The target is a bacterial holo-[acyl-carrier-protein] synthase.

Target sequence: MIQGIGVDIVDIARMQQRIDAASGFRELVFSPAEITYCESKANKYESYAARFAAKEAFLKAVGIGIDFSIDLNQIEITNNKAGKPYFVYTKQVEALLLTHIGFVPDAQVSLSHSREQAIAFVLFNKN

Starting minibinder sequence: MTEEEKKMEPKLYKFVILLIELAIFEGTKEAVAKYRAALLRAKEKFEATDDPKKKAFYEKIFPKLFKFFDDELAKQ

The predicted pose of the binder on its target:
């Protein structure tokens, strides 16, 4: 049974501005694996924007906001061999989810984009 | 925060940088207020310590950490 839904839209040009500013934003938001993946892509800012949208959509779906106890770069999106995106939870993130909502969600994510925007949808259900 | 202060609470410093960057990324007064609220929740957790030296330290540094947010909101 679906317990939550989240959606987020991210402007790719705004993502480019924050990445190119070299302010530390990239390393605070994205895991090393995510950075490696995005930097390998011809449209790297699209990949960054989609992953950021996925993290925001995830937080919306579970109903928690940005908080000191949650490291955004530990909410990792990766792809299987077929290219399907999925979340990878660290033990830290699993513990936080148990504290905030009482379970570790079975979250699903879908990503899409235009030339200008990336969008992510997240659905989750309990166990 | 000074370099010495950053070394005492490096995760807090990084969190504040993240909040500032997210506020800039979203670019609205609502985002500034939202991320200020997140910093306030962190402040309450840090100041809940029983260690009086840490408590005095947090009381000193948090006004510095709020400066960006307070300045942006005061423009309204």
């Amino acid at each position: 049974m679906i317990q939550g839904i989240g959606v987020d839209i991210v402007d790719i040009a705004r993502m480019q501005q924050r990445i190119d500013a070299a302010s530390g934003f990239r390393e605070l938001v994205f895991s090393p694996a995510e950075i490696t993946y995005c930097e390998s892509k011809a449209n790297k800012y699209e990949s960054y924007a989609a992953r950021f949208a996925a993290k925001e959509a995830f937080l919306k779906a579970v109903g928690i906001g940005i908080d000191f106890s949650i490291d955004l770069n530990q909410i990792e999106i990766t792809n299987n061999k077929a290219g399907k995106p999925y979340f990878v939870y660290t033990k830290q993130v699993e513990a936080l989810l148990l504290t905030h909502i009482g379970f570790v969600p079975d979250a699903q994510v879908s990503l899409s984009h235009s030339r200008e925007q990336a969008i992510a949808f997240v659905l989750f259900n309990k166990n | 925060m000074t370099e010495e202060e950053k070394k005492m609470e490096p995760k807090l410093y990084k969190f504040v940088i993240l909040l500032i960057e997210l506020a800039i990324f979203e670019g609205t007064k609502e985002a500034v207020a939202k991320y200020r609220a997140a910093l306030l929740r962190a402040k309450e957790k840090f100041e809940a310590t029983d260690d009086p030296k840490k408590k005095a330290f947090y009381e000193k540094i948090f006004p510095k950490l709020f400066k960006f947010f307070d300045d942006e909101l005061a423009k309204q």

All structures and binding effects described here were predicted by computation, not measured.

## Trial 1: A38->W/K45->Y

On the binder's second helix, A38 grazed target I66, and K45 formed a salt bridge with target D67. The variant was expected to be a much weaker binder than the starting design, which remained the incumbent. W38 lay against target G65 and I66, and Y45 against target F68, but the salt bridge was gone and binder L22, Y35 and R41 all lost contact with I66. The bulky tryptophan may have crowded them off this target loop.

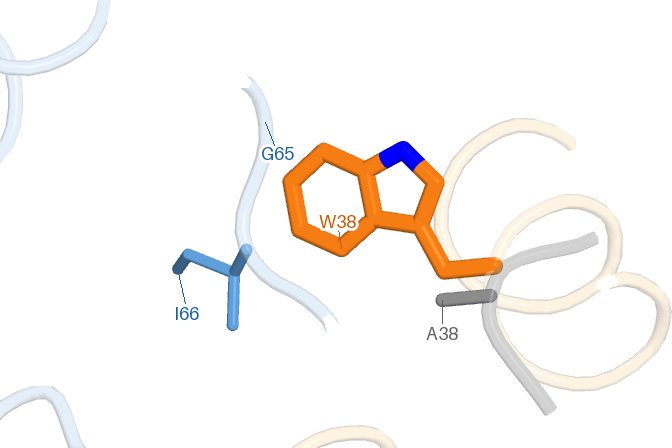
A38->W beside target G65 and I66, with the old side chain gray, the new one orange and the target's residues blue. Dashes in these pictures mark polar contacts in a single prediction; some don't hold up in repeat predictions, and the text doesn't count them.

## Trial 2: F15->L/E21->D

Both positions sat on the binder's first helix. F15 rested on target D67 and F68, while E21 salt-bridged to target R18, hydrogen-bonded to target S23 and leaned on target F25. The swaps were predicted to destabilize the complex severely, and no reliable binding pose emerged. Leucine offers less surface than phenylalanine and aspartate has less reach than glutamate, so either could have fallen short.

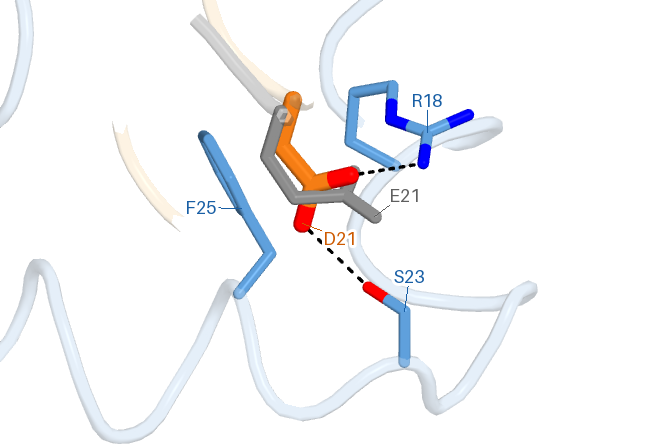
E21->D with target R18, S23 and F25.

## Trial 3: I24->V/A38->V/R41->Q

Binder I24 lay against target R18, A38 brushed target I66, and R41 both hydrogen-bonded to the I66 backbone and paired with target D67. This variant was expected to be a stronger binder and became the incumbent.

V24 kept the R18 contact, V38 lightly touched I66 and D67, and Q41 had no steady partner. Binder F15 picked up I66 as Y35 lost it, and binder E26 no longer sat close to target E56. Relief of that like-charge repulsion may have helped, though no single swap could be credited.

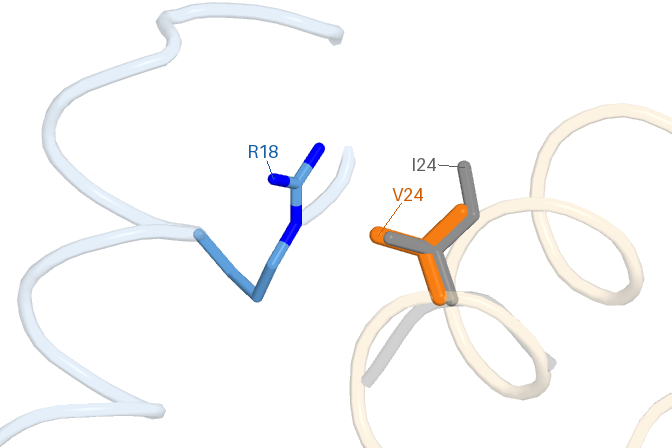
I24->V next to target R18.

## Trial 4: L18->I/F25->Q/F46->M

Binder L18 touched target L28 and L72, and F46, on the second helix, touched target F68. Binder F25 nestled among target V10, R14, M15, R18 and F52, with a backbone hydrogen bond to R14. A far weaker binder was predicted, with no dependable pose. Polar glutamine probably suited that pocket poorly, since even arginines offer greasy stems to pack against, but the other swaps may have contributed.

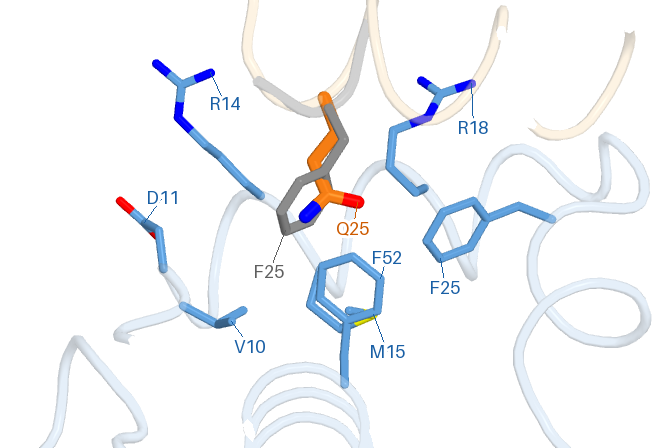
F25->Q laid onto the earlier design's pose, among target V10, R14, M15, R18, F25 and F52.

## Trial 5: L12->M/F15->V

In the incumbent, L12 contacted target F68, and F15 spanned target I66, D67 and F68. The pair was predicted to destabilize the complex greatly, leaving its geometry uncertain. Valine is much smaller than phenylalanine and less comfortable in a helix, so it plausibly left this loop poorly covered.

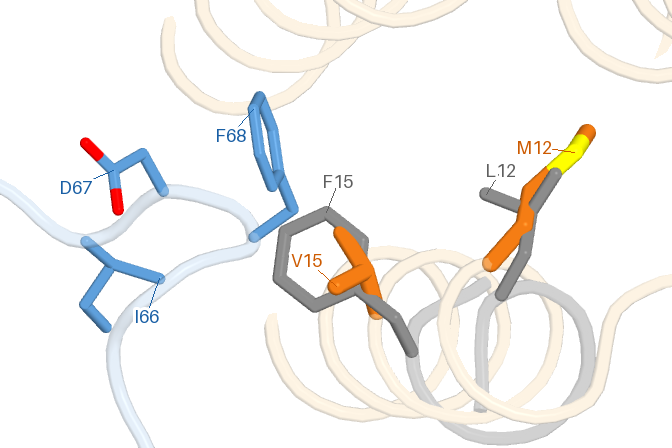
F15->V/L12->M near target I66, D67 and F68.

## Trial 6: L18->A/E21->D/F46->Y

These swaps replaced the binder's leucine against target L28 and L72, its glutamate at target R18 and S23, and a phenylalanine on target F68. The result was expected to be a much weaker binder and could not be placed with confidence. Alanine removed most of a hydrophobic side chain, and aspartate again shortened the reach toward R18, either of which could explain the loss.

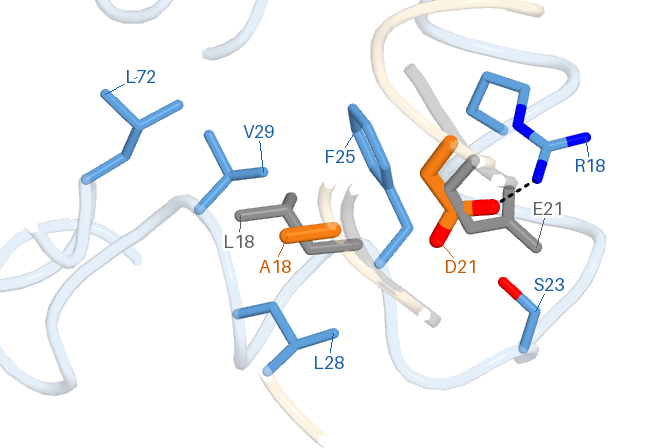
E21->D/L18->A with target R18, S23, F25, L28, V29 and L72.

## Trial 7: L12->Y/L18->V

Binder L12 had been resting on target F68, and L18 on target L28 and L72. Strong destabilization of the complex was predicted, without a trustworthy pose. Valine may have been too short to bridge the two target leucines, or tyrosine too large beside F68.

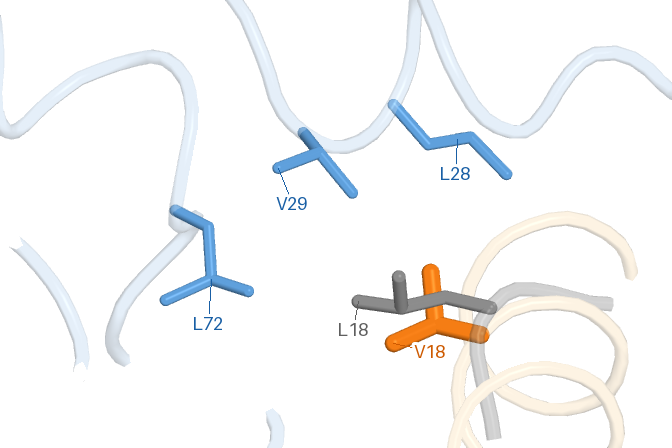
L18->V facing target L28, V29 and L72.

## Trial 8: F15->E/L18->F/F46->L

Binder F15 and F46 both met target F68, with F15 also covering I66 and D67, while L18 met target L28 and L72. This design was expected to be a far weaker binder, and no convincing arrangement was found. Glutamate would have put a negative charge near D67 and two hydrophobic side chains, a likely mismatch whatever the other swaps did.

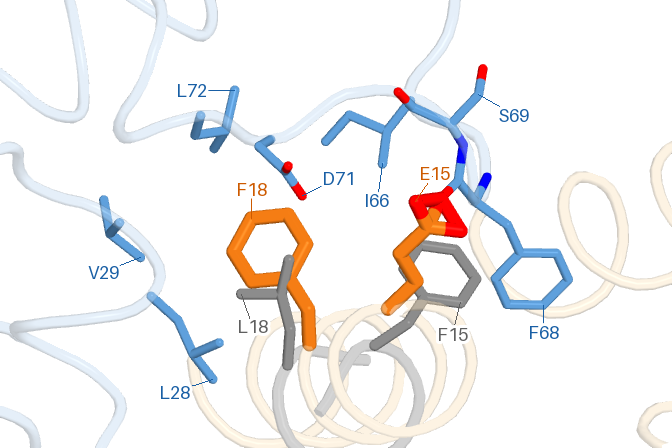
L18->F/F15->E with target L28, I66, F68, D71 and L72.

## Trial 9: I17->H/L19->F

On the binder's first helix, I17 lay on target L28 and L19 just reached target I66. The swaps were predicted to destabilize the complex substantially.

H17 kept L28 and hydrogen-bonded to the target S23 backbone, while F19 landed on target F68. Binder K11 and L12 lost F68, F15 traded target I66 for I70 and D71, and K14 gained a salt bridge to D71. The new ring may have disturbed the packing around F68 by more than the added contacts could repay.

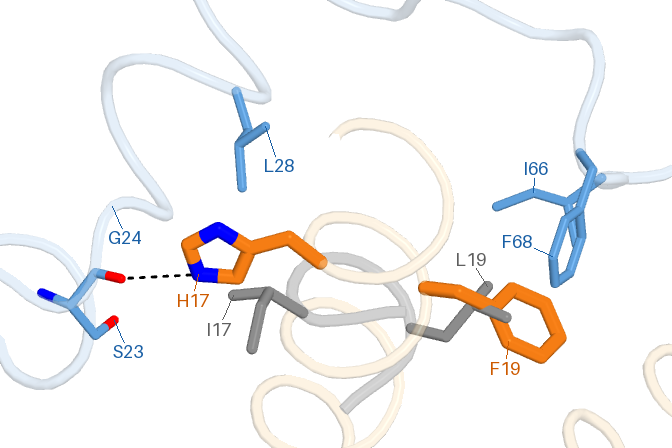
I17->H/L19->F with target S23, G24, L28, I66 and F68.

## Trial 10: E21->P/V24->I

Binder E21 made polar contacts with target R18 and S23, and V24 leaned on R18. The prediction was for a much weaker binder with no well-defined pose. Isoleucine merely restored the starting residue, so proline was the likelier cause: it disrupts helical hydrogen bonding and cannot replace glutamate's polar contacts.

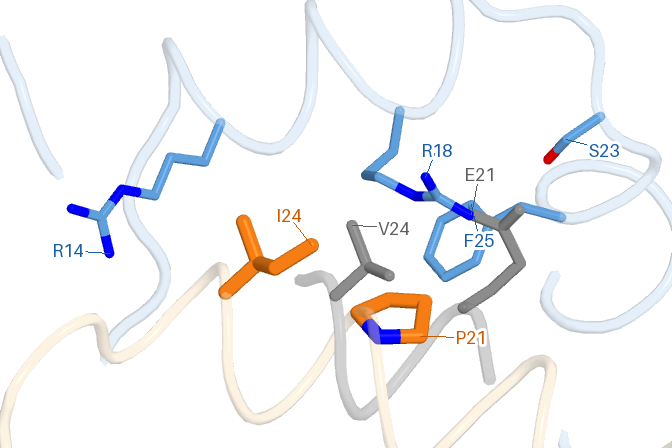
E21->P/V24->I near target R14, R18, S23 and F25.

## Trial 11: I17->R/E21->Q

Binder I17 contacted target L28, and E21 engaged target R18, S23 and F25. Together the swaps were predicted to stabilize the complex, and both entered the incumbent.

R17 still lay against L28. Q21 exchanged the R18 salt bridge for a hydrogen bond, kept S23 and F25, and added a hydrogen bond to the S23 backbone. The binder's F25 also gained contact with the target's F25. Glutamine has glutamate's length but can donate hydrogen bonds as well as accept them, which may have suited this spot, although its effect was not separated from that of R17.

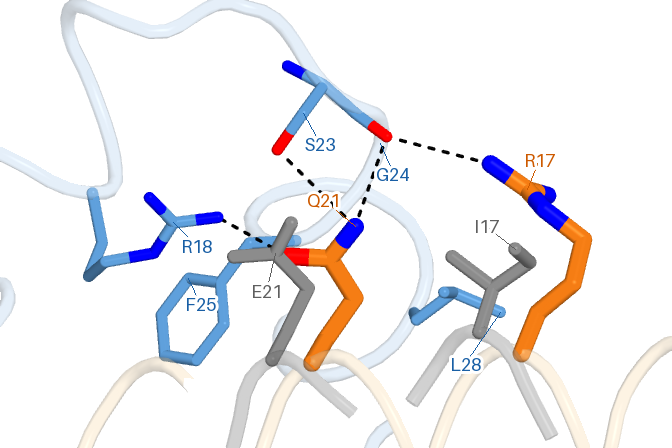
E21->Q/I17->R with target R18, S23, G24, F25 and L28.

## Trial 12: L18->I/F25->L

Binder L18 touched target L28 and L72, and binder F25 filled the pocket running from target V10 to F52. The variant was expected to be neither a stronger nor a weaker binder, so the incumbent stayed.

I18 lost L72, while L25 lost V10 but held the rest of the pocket. Binder Q21 gave up its bond to the S23 backbone. In return, binder M8 reached target F68, L22 reached target I66, and V24 made a backbone hydrogen bond to target R14. Similar-sized hydrophobic residues were apparently tolerated, which pointed toward F25->Q or F46->M as the trouble in trial 4.

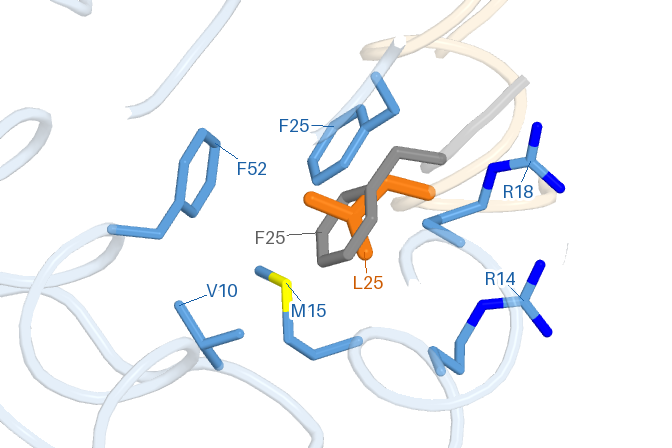
F25->L among target V10, R14, M15, R18, F25 and F52.

## Trial 13: F25->E/F46->M

The binder's F25 occupied that same pocket, and F46 sat on target F68. A large destabilization was predicted, and the binder found no reliable pose. Burying a carboxylate against target V10, M15 and F52 was probably costly despite the nearby arginines. However, F46->M accompanied both polar swaps at position 25, so the blame could not be divided.

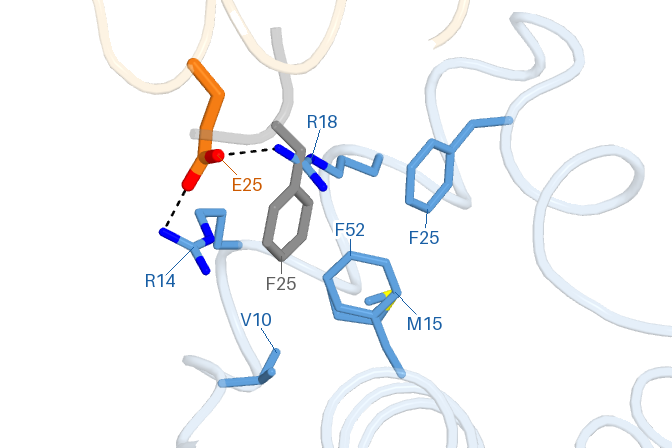
F25->E with target V10, R14, M15, R18, F25 and F52.

## Trial 14: E59->L/L73->M

E59 and L73 belonged to the binder's third helix, and neither made steady contact with the target. The variant was expected to be a stronger binder and took over as the incumbent.

Neither new residue engaged the target. Elsewhere, binder M8 gained target F68 and L22 gained target I66, while binder R17 and L18 lost target L28. The contacts did not clearly explain the gain, which may have come indirectly from the packing of the binder's own helices.

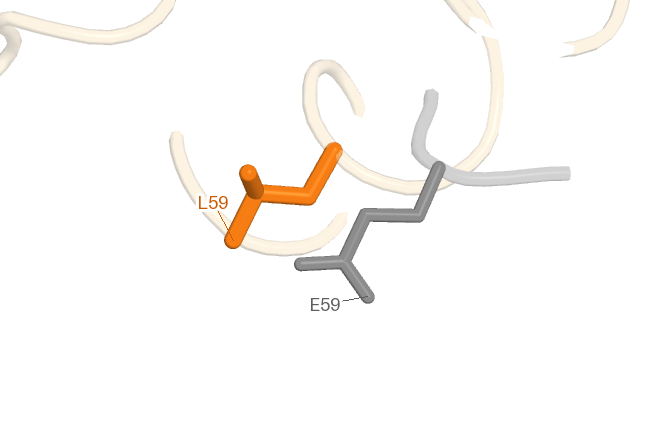
E59->L, with no target residue close enough to be drawn.

## Trial 15: K14->F/E26->Q

Binder K14 lay along target L28, and E26 skimmed target R14. This pair was predicted to destabilize the complex. F14 and Q26 kept those same contacts, binder R17 and L18 regained L28, and binder M8 lost target F68. These small shifts offered no clear reason for the decline.

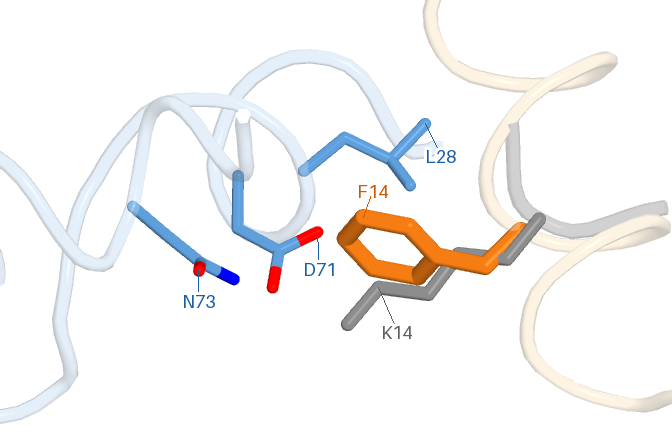
K14->F near target L28, D71 and N73.

## Trial 16: L18->A/E26->K/F46->Q

In the incumbent, L18 packed against target L72, E26 grazed target R14, and F46 met target F68. The design was expected to be a much weaker binder.

A18 lost L72 and only brushed target L28, K26 lightly touched target R14, F52 and E56, and Q46 stayed on F68, which binder M8 left. Binder K14 gained a salt bridge to target D71, and R17 a hydrogen bond to the target S23 backbone. Those additions probably could not make up for the hydrophobic surface removed.

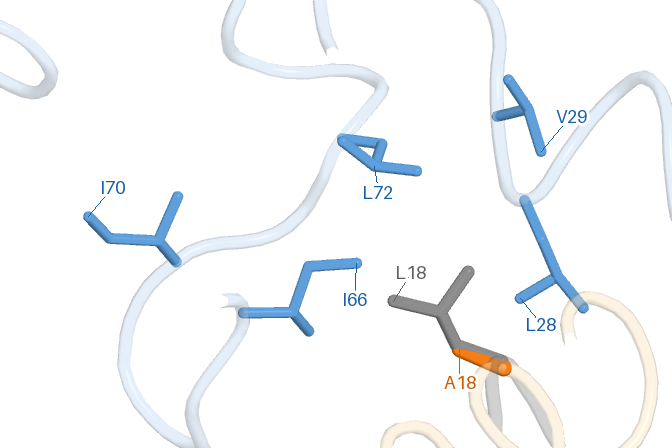
L18->A with target L28, V29, I66, I70 and L72.

## Trial 17: M8->L/K14->M/F15->Y

Binder M8 touched target F68, K14 touched target L28, and F15 covered target D67 and F68. The three swaps were predicted to destabilize the complex sharply.

L8 had no steady contact, and M14 kept L28. Y15 left D67, packed against target F68, I70 and D71, and hydrogen-bonded to D71 and the F68 backbone. Satisfying the hydroxyl may have drawn the ring out of a better position, though the other swaps could also have mattered.

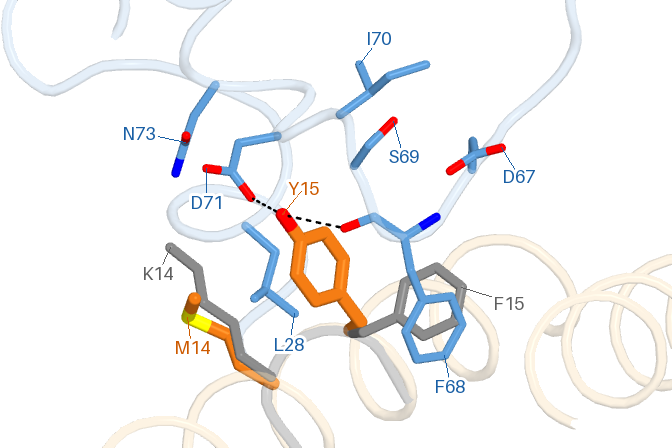
F15->Y/K14->M with target L28, D67, F68, I70 and D71.

## Trial 18: L12->A/F25->W

Binder L12 rested on target F68, and binder F25 sat in the pocket beside target M15 and F52. The variant was expected to be a weaker binder. W25 retained all the pocket contacts, but A12 hardly reached F68, and binder K11 lost it too. Binder R17 regained target L28. Thinner packing on F68 was a plausible cause, although a tight fit for tryptophan could not be excluded.

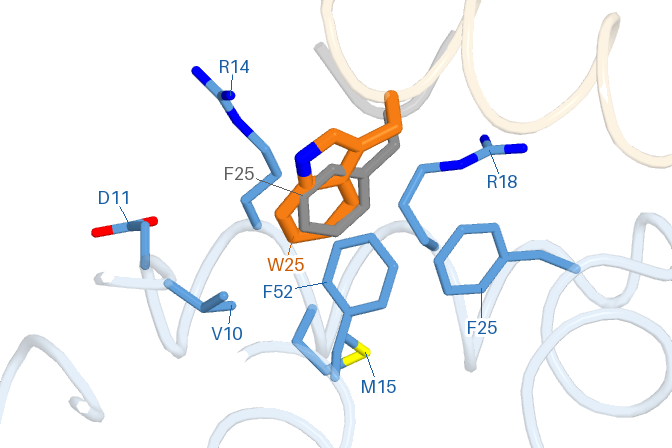
F25->W among target V10, R14, M15, R18, F25 and F52.

## The overall best design

The best design came from trial 14 and carried I17->R/E21->Q/I24->V/A38->V/R41->Q/E59->L/L73->M. It was expected to be a much stronger binder than the starting design, and its interface was modelled with confidence.

Final sequence: MTEEEKKMEPKLYKFVRLLIQLAVFEGTKEAVAKYRAVLLQAKEKFEATDDPKKKAFYLKIFPKLFKFFDDEMAKQ

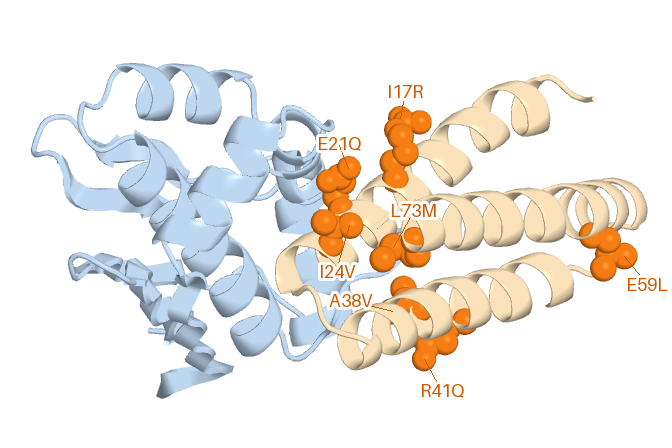
The whole final complex, with the target pale blue, the binder pale orange and the side chains that differ from the start as orange spheres.

## What the target wants

The predictions favored a largely hydrophobic face on the binder's first helix. Position 25 needed a large nonpolar residue, phenylalanine or possibly leucine, for the pocket at target V10, R14, M15, R18, F25 and F52. Leucines at 18 and 22 covered target L72, with L22 also reaching F52 and I66. Binder M8, K11, L12, F15 and F46 surrounded target F68, and every variant replacing L12, F15 or F46 was predicted to be weaker. At target R18 and S23, the favored design had glutamine at 21, with valine at 24 against R18.

Since swaps always came in groups, the warnings are inferences. The predictions argued against polar residues at 25, small ones at 18, aspartate or proline at 21, and bulky rings at 19 or 38. Added hydrogen bonds and salt bridges did not rescue designs whose hydrophobic packing had been disturbed.